# A nanobody interface on a DUF559 domain

A loop glutamate, surrounded by nanobody side chains, marks this site on a DUF559 domain-containing protein from Enterovirga sp. DB1703. All structures and binding outcomes described here are computed, not measured.

Target: MTRHEVKVWNWIREVLVPLGFHFRRQVPIGRYVVDFACLKQRLIVELDGEQHGRDPAIEAADRERDRLLSREGYQVLRFTNQDVDRRKIVVLDTILAALRGEWSARNPASPDVRSPYNRAN

Starting nanobody: QVQLQESGGGLVQPGGSLRLSCAASGFTFSDSSNRWYRQAPGEEREFVAFITSDGGRTNYADSVKGRFTISRDNGKNTLYLQMNSLKPEDTAVYFCVALTESFSYSWGQGTQVTVSS

Modelled complex:
């Protein structure tokens, strides 16, 4: 696991697991292996490196992967390493909002299956 | 010391309007998403509305869509809920809710809204 994946896993264990949300790491879903998943709520959390936001080909592949995972009933939240380093409260708030049905990537005006704080801003 | 103080509740006739306010202090309000929940007597707390920390995105429970509008003013550390076309089933205690740096939900004391003819 990367340093940022270790940070997010520790946050999940410290904050979300005591609230009754069970996450797994490196989870096979279809042909993909995702960083973190809460299978009961069908929520995937992915960490992207800085180049994911800078390379149109990588962004297109991410949207295709997210669309396929959405057809399997999953909602995907993506965070950059910078989000993890600088915006811990926002990361956890976004994950918790999705787990509690306060937010859904399928419900907002954004066409992408992403967090409420992503590209549409 | 995290504080959330709701105001603006009261008694209103069906079809009327109310505007709820929530004053926030003791945490970085501009970094937190915020929400309204409500609780009718004998029922569990129910999600009403959600707004992102920058105010750019909102979400609503189906029962209030088109009638309620959540908003925020980060300069005043204040969350709002504009409630229009109120119905008797909207009668509840309304709570302002934030996730703070302690990574738990902080709840206000609530403000009573009663919709009755």
């Amino acid at each position: 696991m990367t340093r940022h994946e270790v940070k997010v896993w520790n946050w999940i264990r410290e904050v979300l697991v005591p609230l009754g949300f069970h996450f797994r790491r490196q989870v096979p879903i279809g042909r993909y292996v995702v960083d973190f998943a809460c299978l009961k709520q069908r929520l995937i959390v992915e960490l992207d490196g800085e180049q994911h936001g800078r390379d149109p080909a990588i962004e297109a592949a991410d949207r295709e992967r997210d669309r396929l995972l959405s057809r399997e009933g999953y909602q995907v939240l993506r965070f950059t390493n910078q989000d993890v380093d600088r915006r811990k409260i926002v990361v956890l708030d976004t994950i918790l909002a999705a787990l509690r049905g306060e937010w859904s990537a399928r419900n907002p005006a954004s066409p992408d299956v992403r967090s409420p704080y992503n590209r549409a801003n | 010391q995290v504080q959330l103080q709701e105001s603006g509740g009261g008694l209103v006739q069906p079809g009327g309007s109310l505007r709820l306010s929530c004053a926030a202090s003791g945490f970085t309000f501009s970094d937190s998403s915020n929400r309204w929940y409500r609780q009718a007597p004998g029922e569990e707390r129910e999600f009403v509305a959600f707004i992102t920390s920058d105010g750019g995105r909102t979400n609503y429970a189906d029962s209030v869509k088109g009638r309620f509008t959540i908003s925020r003013d980060n300069g005043k550390n204040t969350l709002y809920l504009q409630m229009n076309s109120l119905k008797p089933e909207d009668t509840a205690v309304y709570f302002c809710v934030a996730l703070t740096e302690s990574f738990s939900y902080s709840w206000g004391q609530g403000t009573q809204v009663t919709v009755s003819s």

Numbering is sequential along each chain and follows no antibody scheme. The glutamate is target E102. At the start it forms a salt bridge with binder R35, hydrogen-bonds with binder Y37, N59 and Y105, and rests against binder F47 and F50. The binder's CDR3 lies along a neighboring helix bearing target I89, L92, D93 and L96. Each variant is built from and compared with the reference, the best design so far.

## CDR3 and the target helix

With G56→R in CDR2 and L99→I in CDR3, predicted affinity holds steady. Binder position 56 makes no lasting contact as either residue. Isoleucine at 99 still packs against target D93 but gives up target L96, with no evident cost to the pair. Neither edit is kept.

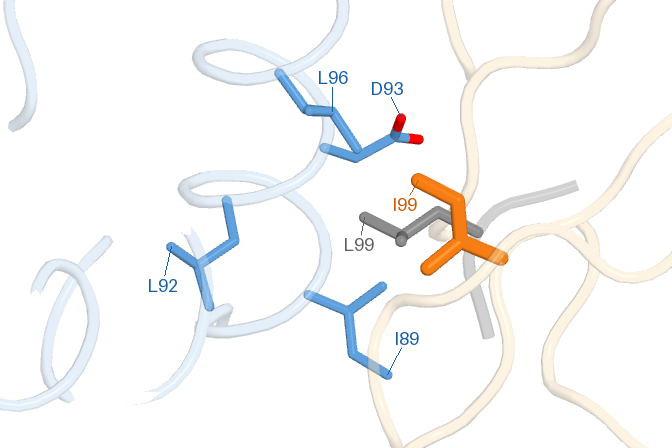
L99→I near target I89, L92, D93 and L96, with the old side chain gray, the new one orange and target residues blue. Dashes in these pictures mark polar contacts in a single prediction; a bond that most other predictions lack is treated as absent in the text.

In the Y105→F variant, modelled recognition matches the reference, which stays. Removing this CDR3 hydroxyl ends its hydrogen bond to target E102, while the ring packs against target L96 as well as R100. The hydroxyl appears dispensable.

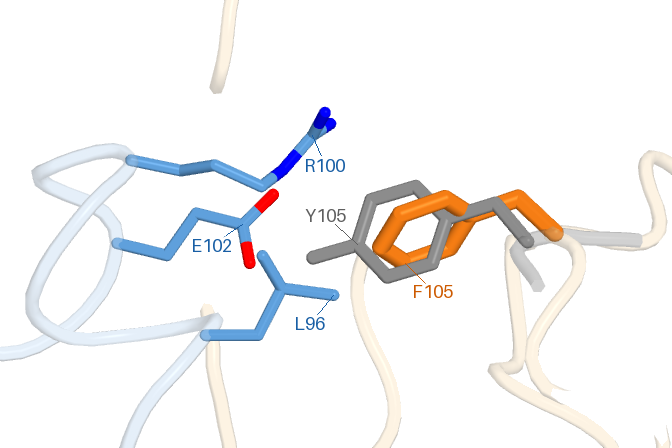
Y105→F with target L96, R100 and E102.

With L99→F alone, the binder is expected to bind better. Phenylalanine keeps the leucine's contacts with target D93 and L96 and extends to L92, so the larger ring probably covers the helix's nonpolar face more fully. Binder R57 also gains contact with target P116. This variant becomes the reference.

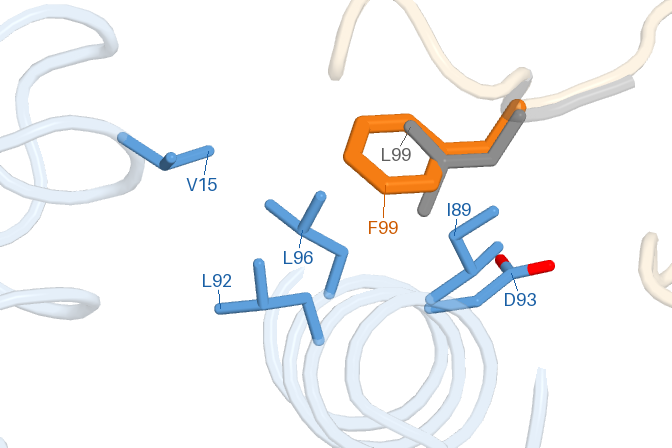
L99→F with target V15, I89, L92, D93 and L96.

Introducing T52→N in CDR2 together with F99→M lowers predicted affinity. Asparagine loses the threonine's packing against target Y117, and the flexible methionine no longer reaches target L92. Either loss could be responsible, and the reference keeps both original residues.

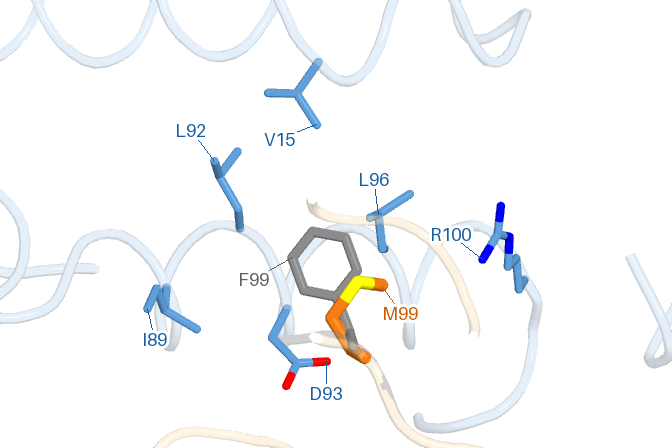
F99→M with target V15, I89, L92, D93, L96 and R100.

## CDR2 and the target loops

Computed recognition is poorer in the N59→Y variant, which is set aside. The binder's asparagine packs against target E102 and hydrogen-bonds to its backbone. Tyrosine trades both for packing against target W103, apparently too little compensation.

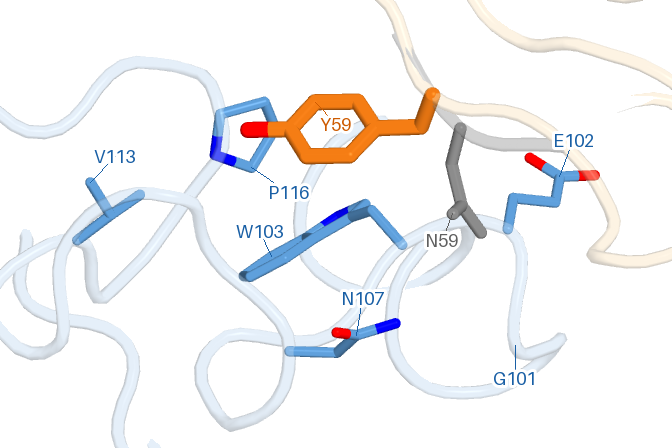
N59→Y with target G101, E102, W103 and nearby loop residues.

With N59→D, the binder is also expected to bind worse, so asparagine stays. Aspartate leaves target E102 for W103 and a hydrogen bond to the backbone of S104. It is similar in size to asparagine, but lacks the amide hydrogen donor and carries a charge that may be unwelcome near the glutamate.

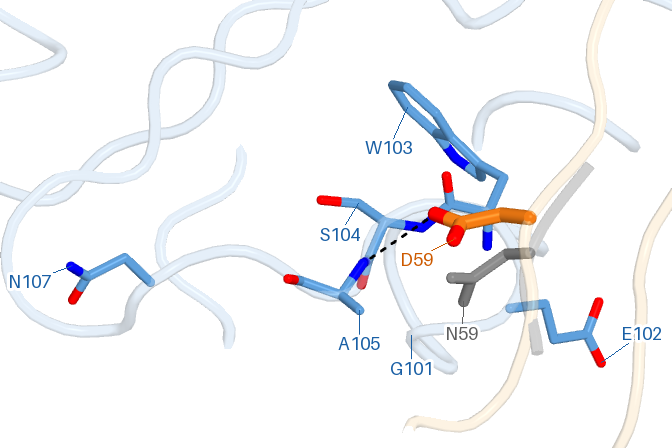
N59→D with target G101, E102, W103, S104, A105 and N107.

The edit G56→E leaves predicted affinity about level and is not retained. Like arginine earlier, glutamate finds no stable partner on the target, suggesting that this binder position tolerates either charge because it lies outside the interface.

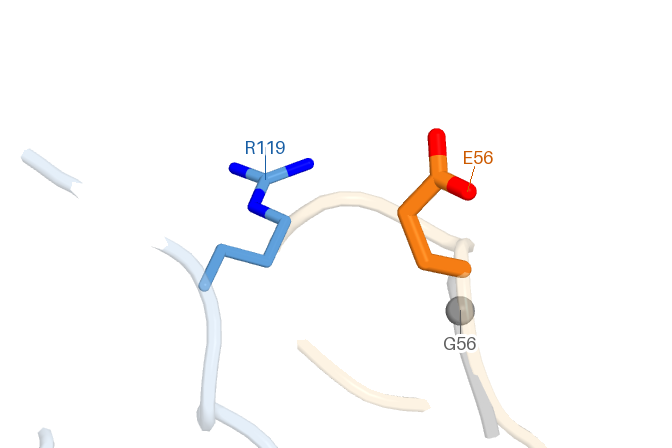
G56→E with target R119.

In the R57→Y variant, modelled recognition is on a par with the reference, which stands. The binder's arginine packs against target P116 and hydrogen-bonds to its backbone. Tyrosine loses the bond but packs against both P116 and target V113, seemingly an even exchange.

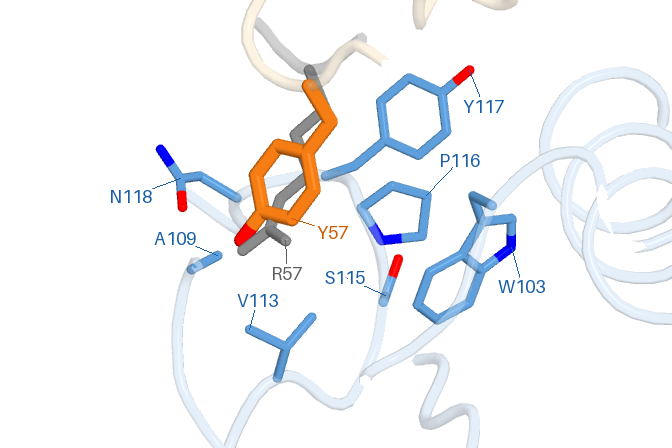
R57→Y with target W103, V113, P116, Y117 and their neighbors.

With D54→W and N59→H, the binder is expected to bind about as well as before. Aspartate 54 only grazes target Y117, whereas tryptophan packs against target R87 and P116. Histidine loses the backbone hydrogen bond but still contacts target E102, now along with W103. The binder also shifts position, so gains and losses may offset each other. Neither edit is carried forward.

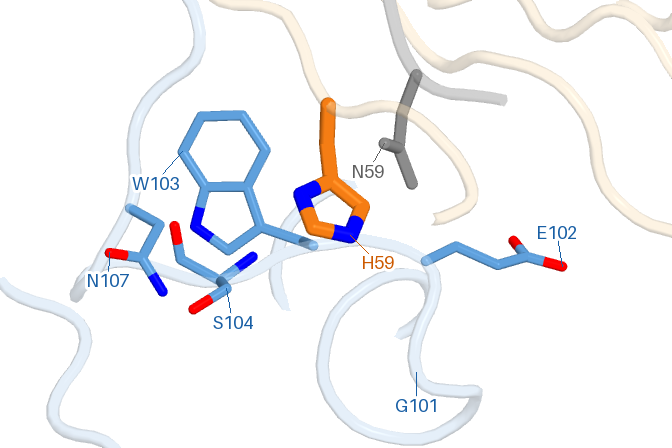
N59→H with target G101, E102, W103, S104 and N107.

## The helix face and its surrounding loops

Combining D31→L in CDR1 with F103→Y in CDR3 leaves predicted affinity much the same, and the reference is unchanged. Binder position 31 only brushes target I89 and V90 in either form. Tyrosine preserves the ring's packing against target V15, K88 and L92 and adds I89, so this patch appears to accept either aromatic residue.

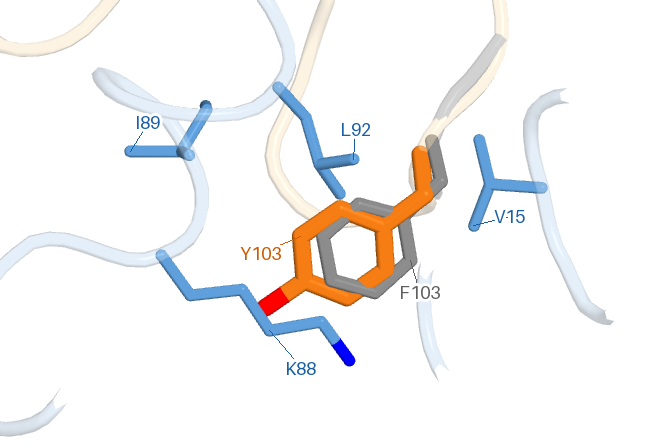
F103→Y with target V15, K88, I89 and L92.

In the variant carrying F99→S and Y105→E, computed recognition is far poorer. Serine is too small to maintain the packing against target L92, D93 and L96. Glutamate forms a salt bridge with target R100, but leaves L96 and brings negative charge close to target E102. Removing both rings probably uncovers the helix, although their separate contributions are unresolved. Both edits are discarded.

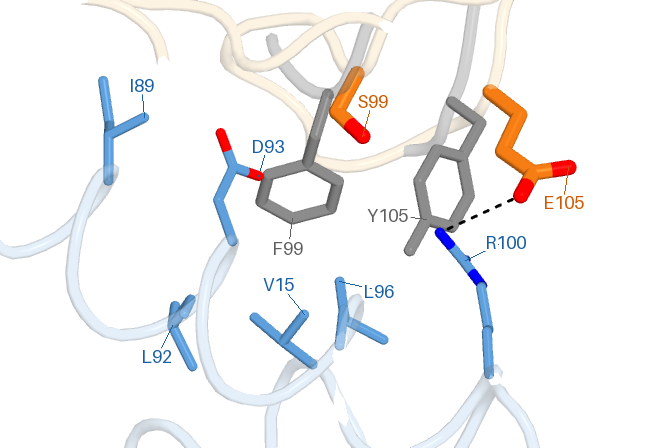
F99→S and Y105→E with target V15, I89, L92, D93, L96 and R100.

With S53→P in CDR2, expected binding is essentially unchanged, and serine stays. The binder's serine makes only marginal contact with target V90 and Y117. Proline packs against Y117 without apparent benefit.

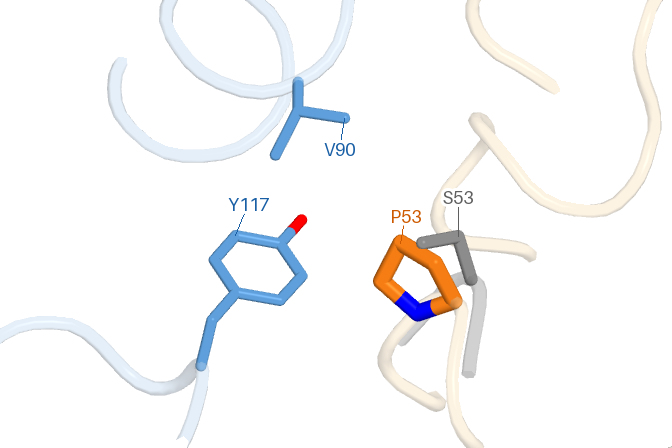
S53→P with target V90 and Y117.

Predicted affinity holds steady after Y105→R, which is not adopted. The long side chain still packs against target L96 and forms a salt bridge with target E102, but it sits near the like charge of target R100. Attraction and repulsion may roughly cancel.

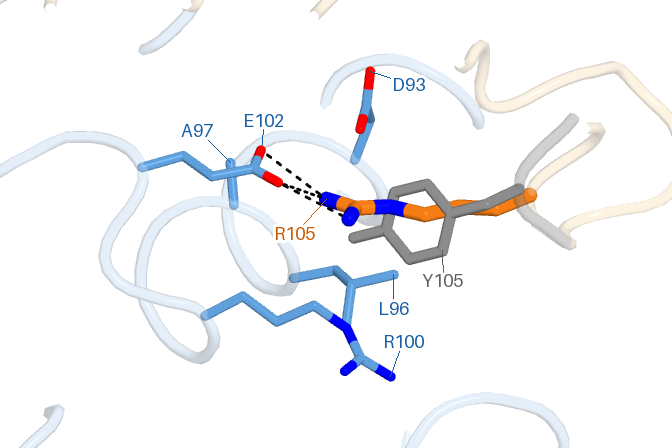
Y105→R with target D93, L96, A97, R100 and E102.

Modelled recognition is far poorer in the variant with D31→V and R35→F, both in CDR1, and it is dropped. No reliable binding arrangement emerges, so the new contacts are unknown. Binder D31 is peripheral, whereas binder R35 forms salt bridges with target D93 and E102. Losing the positive charge between these acids is the likelier cause, though it is not tested alone.

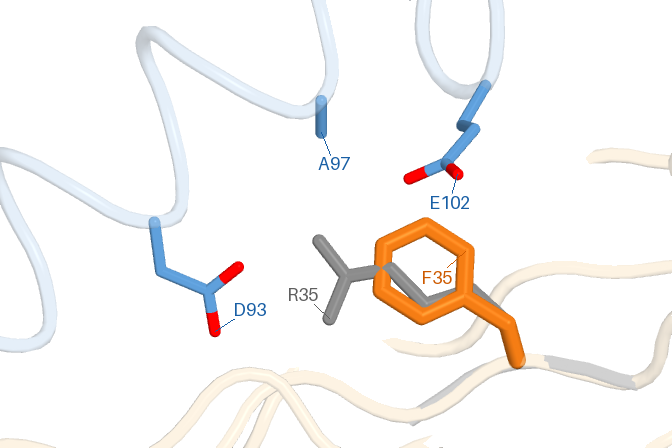
R35→F, with the variant laid onto the earlier design's pose, near target D93, A97 and E102.

With G55→N in CDR2, the binder is expected to bind worse, so glycine remains. Neither residue holds a target contact, yet the binder shifts and loses contacts with target P116 and Y117. Similar losses are tolerated in Y105→R, so they do not explain the result. Glycine may permit a backbone shape that this loop needs.

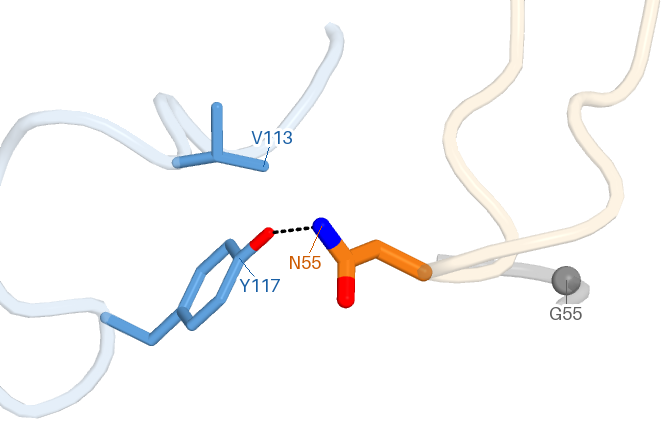
G55→N, with the old binder laid onto the new pose, near target V113 and Y117.

The edit Y105→N lowers predicted affinity and is not kept. The short amide scarcely reaches target L96 and R100, against which the reference tyrosine packs. Since phenylalanine and arginine are tolerated, this binder position seems to need enough length and nonpolar surface to lie against the helix.

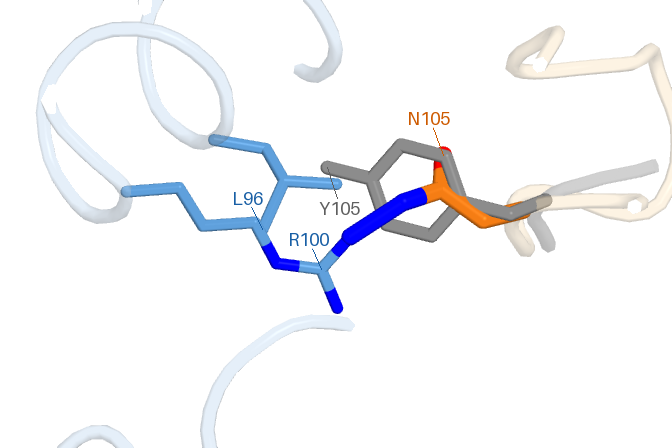
Y105→N with target L96 and R100.

## CDR1 and CDR2 beside the helix

In the S53→Y variant, computed recognition improves. Tyrosine replaces the serine's glancing contacts with packing against target R87 and V90, while binder S33 and T52 release target Y117. A ring long enough to reach the start of the helix appears more useful than contact with Y117, which proline supplies without gain. This variant becomes the reference.

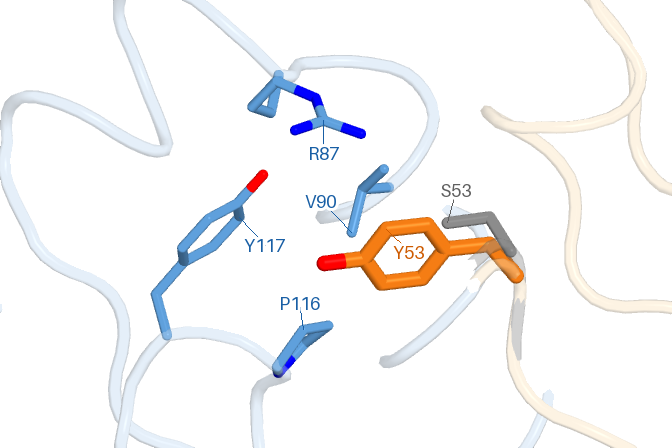
S53→Y with target R87, V90, P116 and Y117.

With S33→N in CDR1 and R57→S in CDR2, the binder is expected to bind better. Asparagine replaces a backbone hydrogen bond to target D93 with hydrogen bonds to target D93 and T94, and packs against D93. Arginine 57 by now only skims target D112, whereas serine hydrogen-bonds to target W103. The binder shifts, and its Y105 gains a hydrogen bond to target R100. Closer polar pairing may explain the gain, but neither edit can be credited alone. Both enter the reference.

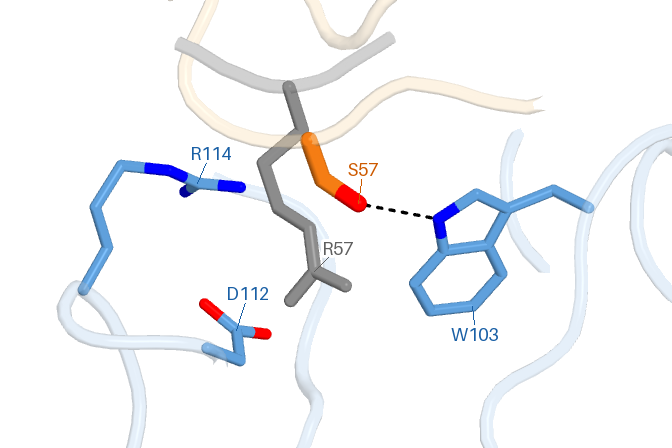
R57→S with target W103, D112 and R114.

Pairing Y53→S with D54→W lowers predicted affinity, and the reference stands. Serine hydrogen-bonds to target R87 but gives up the ring's packing against R87 and V90. Tryptophan packs against target D112 and V113, where aspartate only grazes target R114. The earlier gain from tyrosine suggests that its removal contributes to the decline.

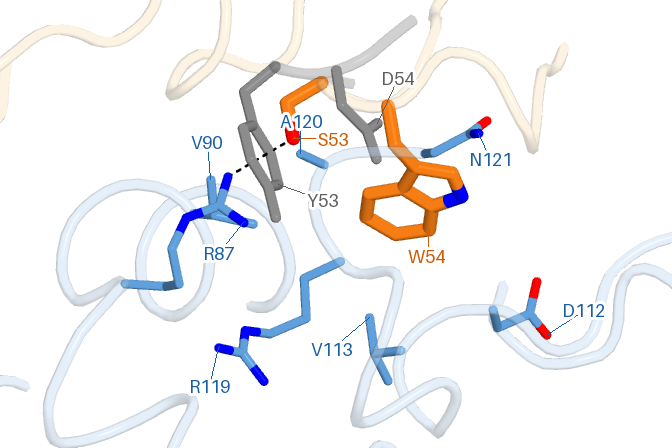
D54→W and Y53→S with target R87, V90, D112, V113 and nearby residues.

## The resulting interface

The best design carries S33→N, S53→Y, R57→S and L99→F. It is predicted to bind far better than the starting nanobody, with a confidently modelled interface.

Final nanobody: QVQLQESGGGLVQPGGSLRLSCAASGFTFSDSNNRWYRQAPGEEREFVAFITYDGGSTNYADSVKGRFTISRDNGKNTLYLQMNSLKPEDTAVYFCVAFTESFSYSWGQGTQVTVSS

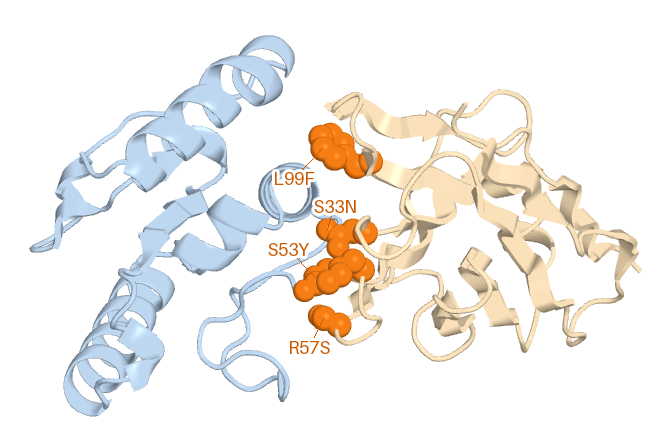
The final complex, with the target pale blue, the binder pale orange and side chains that differ from the start as orange spheres.

The predictions favor a positive charge between target D93 and E102, supplied by binder R35. Around E102 they favor asparagine at binder position 59, alongside binder Y37, F47 and F50, which are present throughout and never varied.

Along the helix, they favor large side chains: phenylalanine at binder 99 over target I89, L92, D93 and L96, an aromatic ring at binder 103 against target V15, K88 and L92, and tyrosine at binder 53 against target R87 and V90. Binder 105, beside target R100, accepts a ring or an arginine. Binder N33 and S57 are favored as a pair, offering hydrogen bonds to target D93, T94 and W103.

The predictions argue against shrinking binder 99 or 105 to short polar residues, placing tyrosine or aspartate at 59, replacing G55 with asparagine and, most likely, removing the charge at 35. Changing the charge at binder 56, which makes no lasting contact, brings no predicted benefit.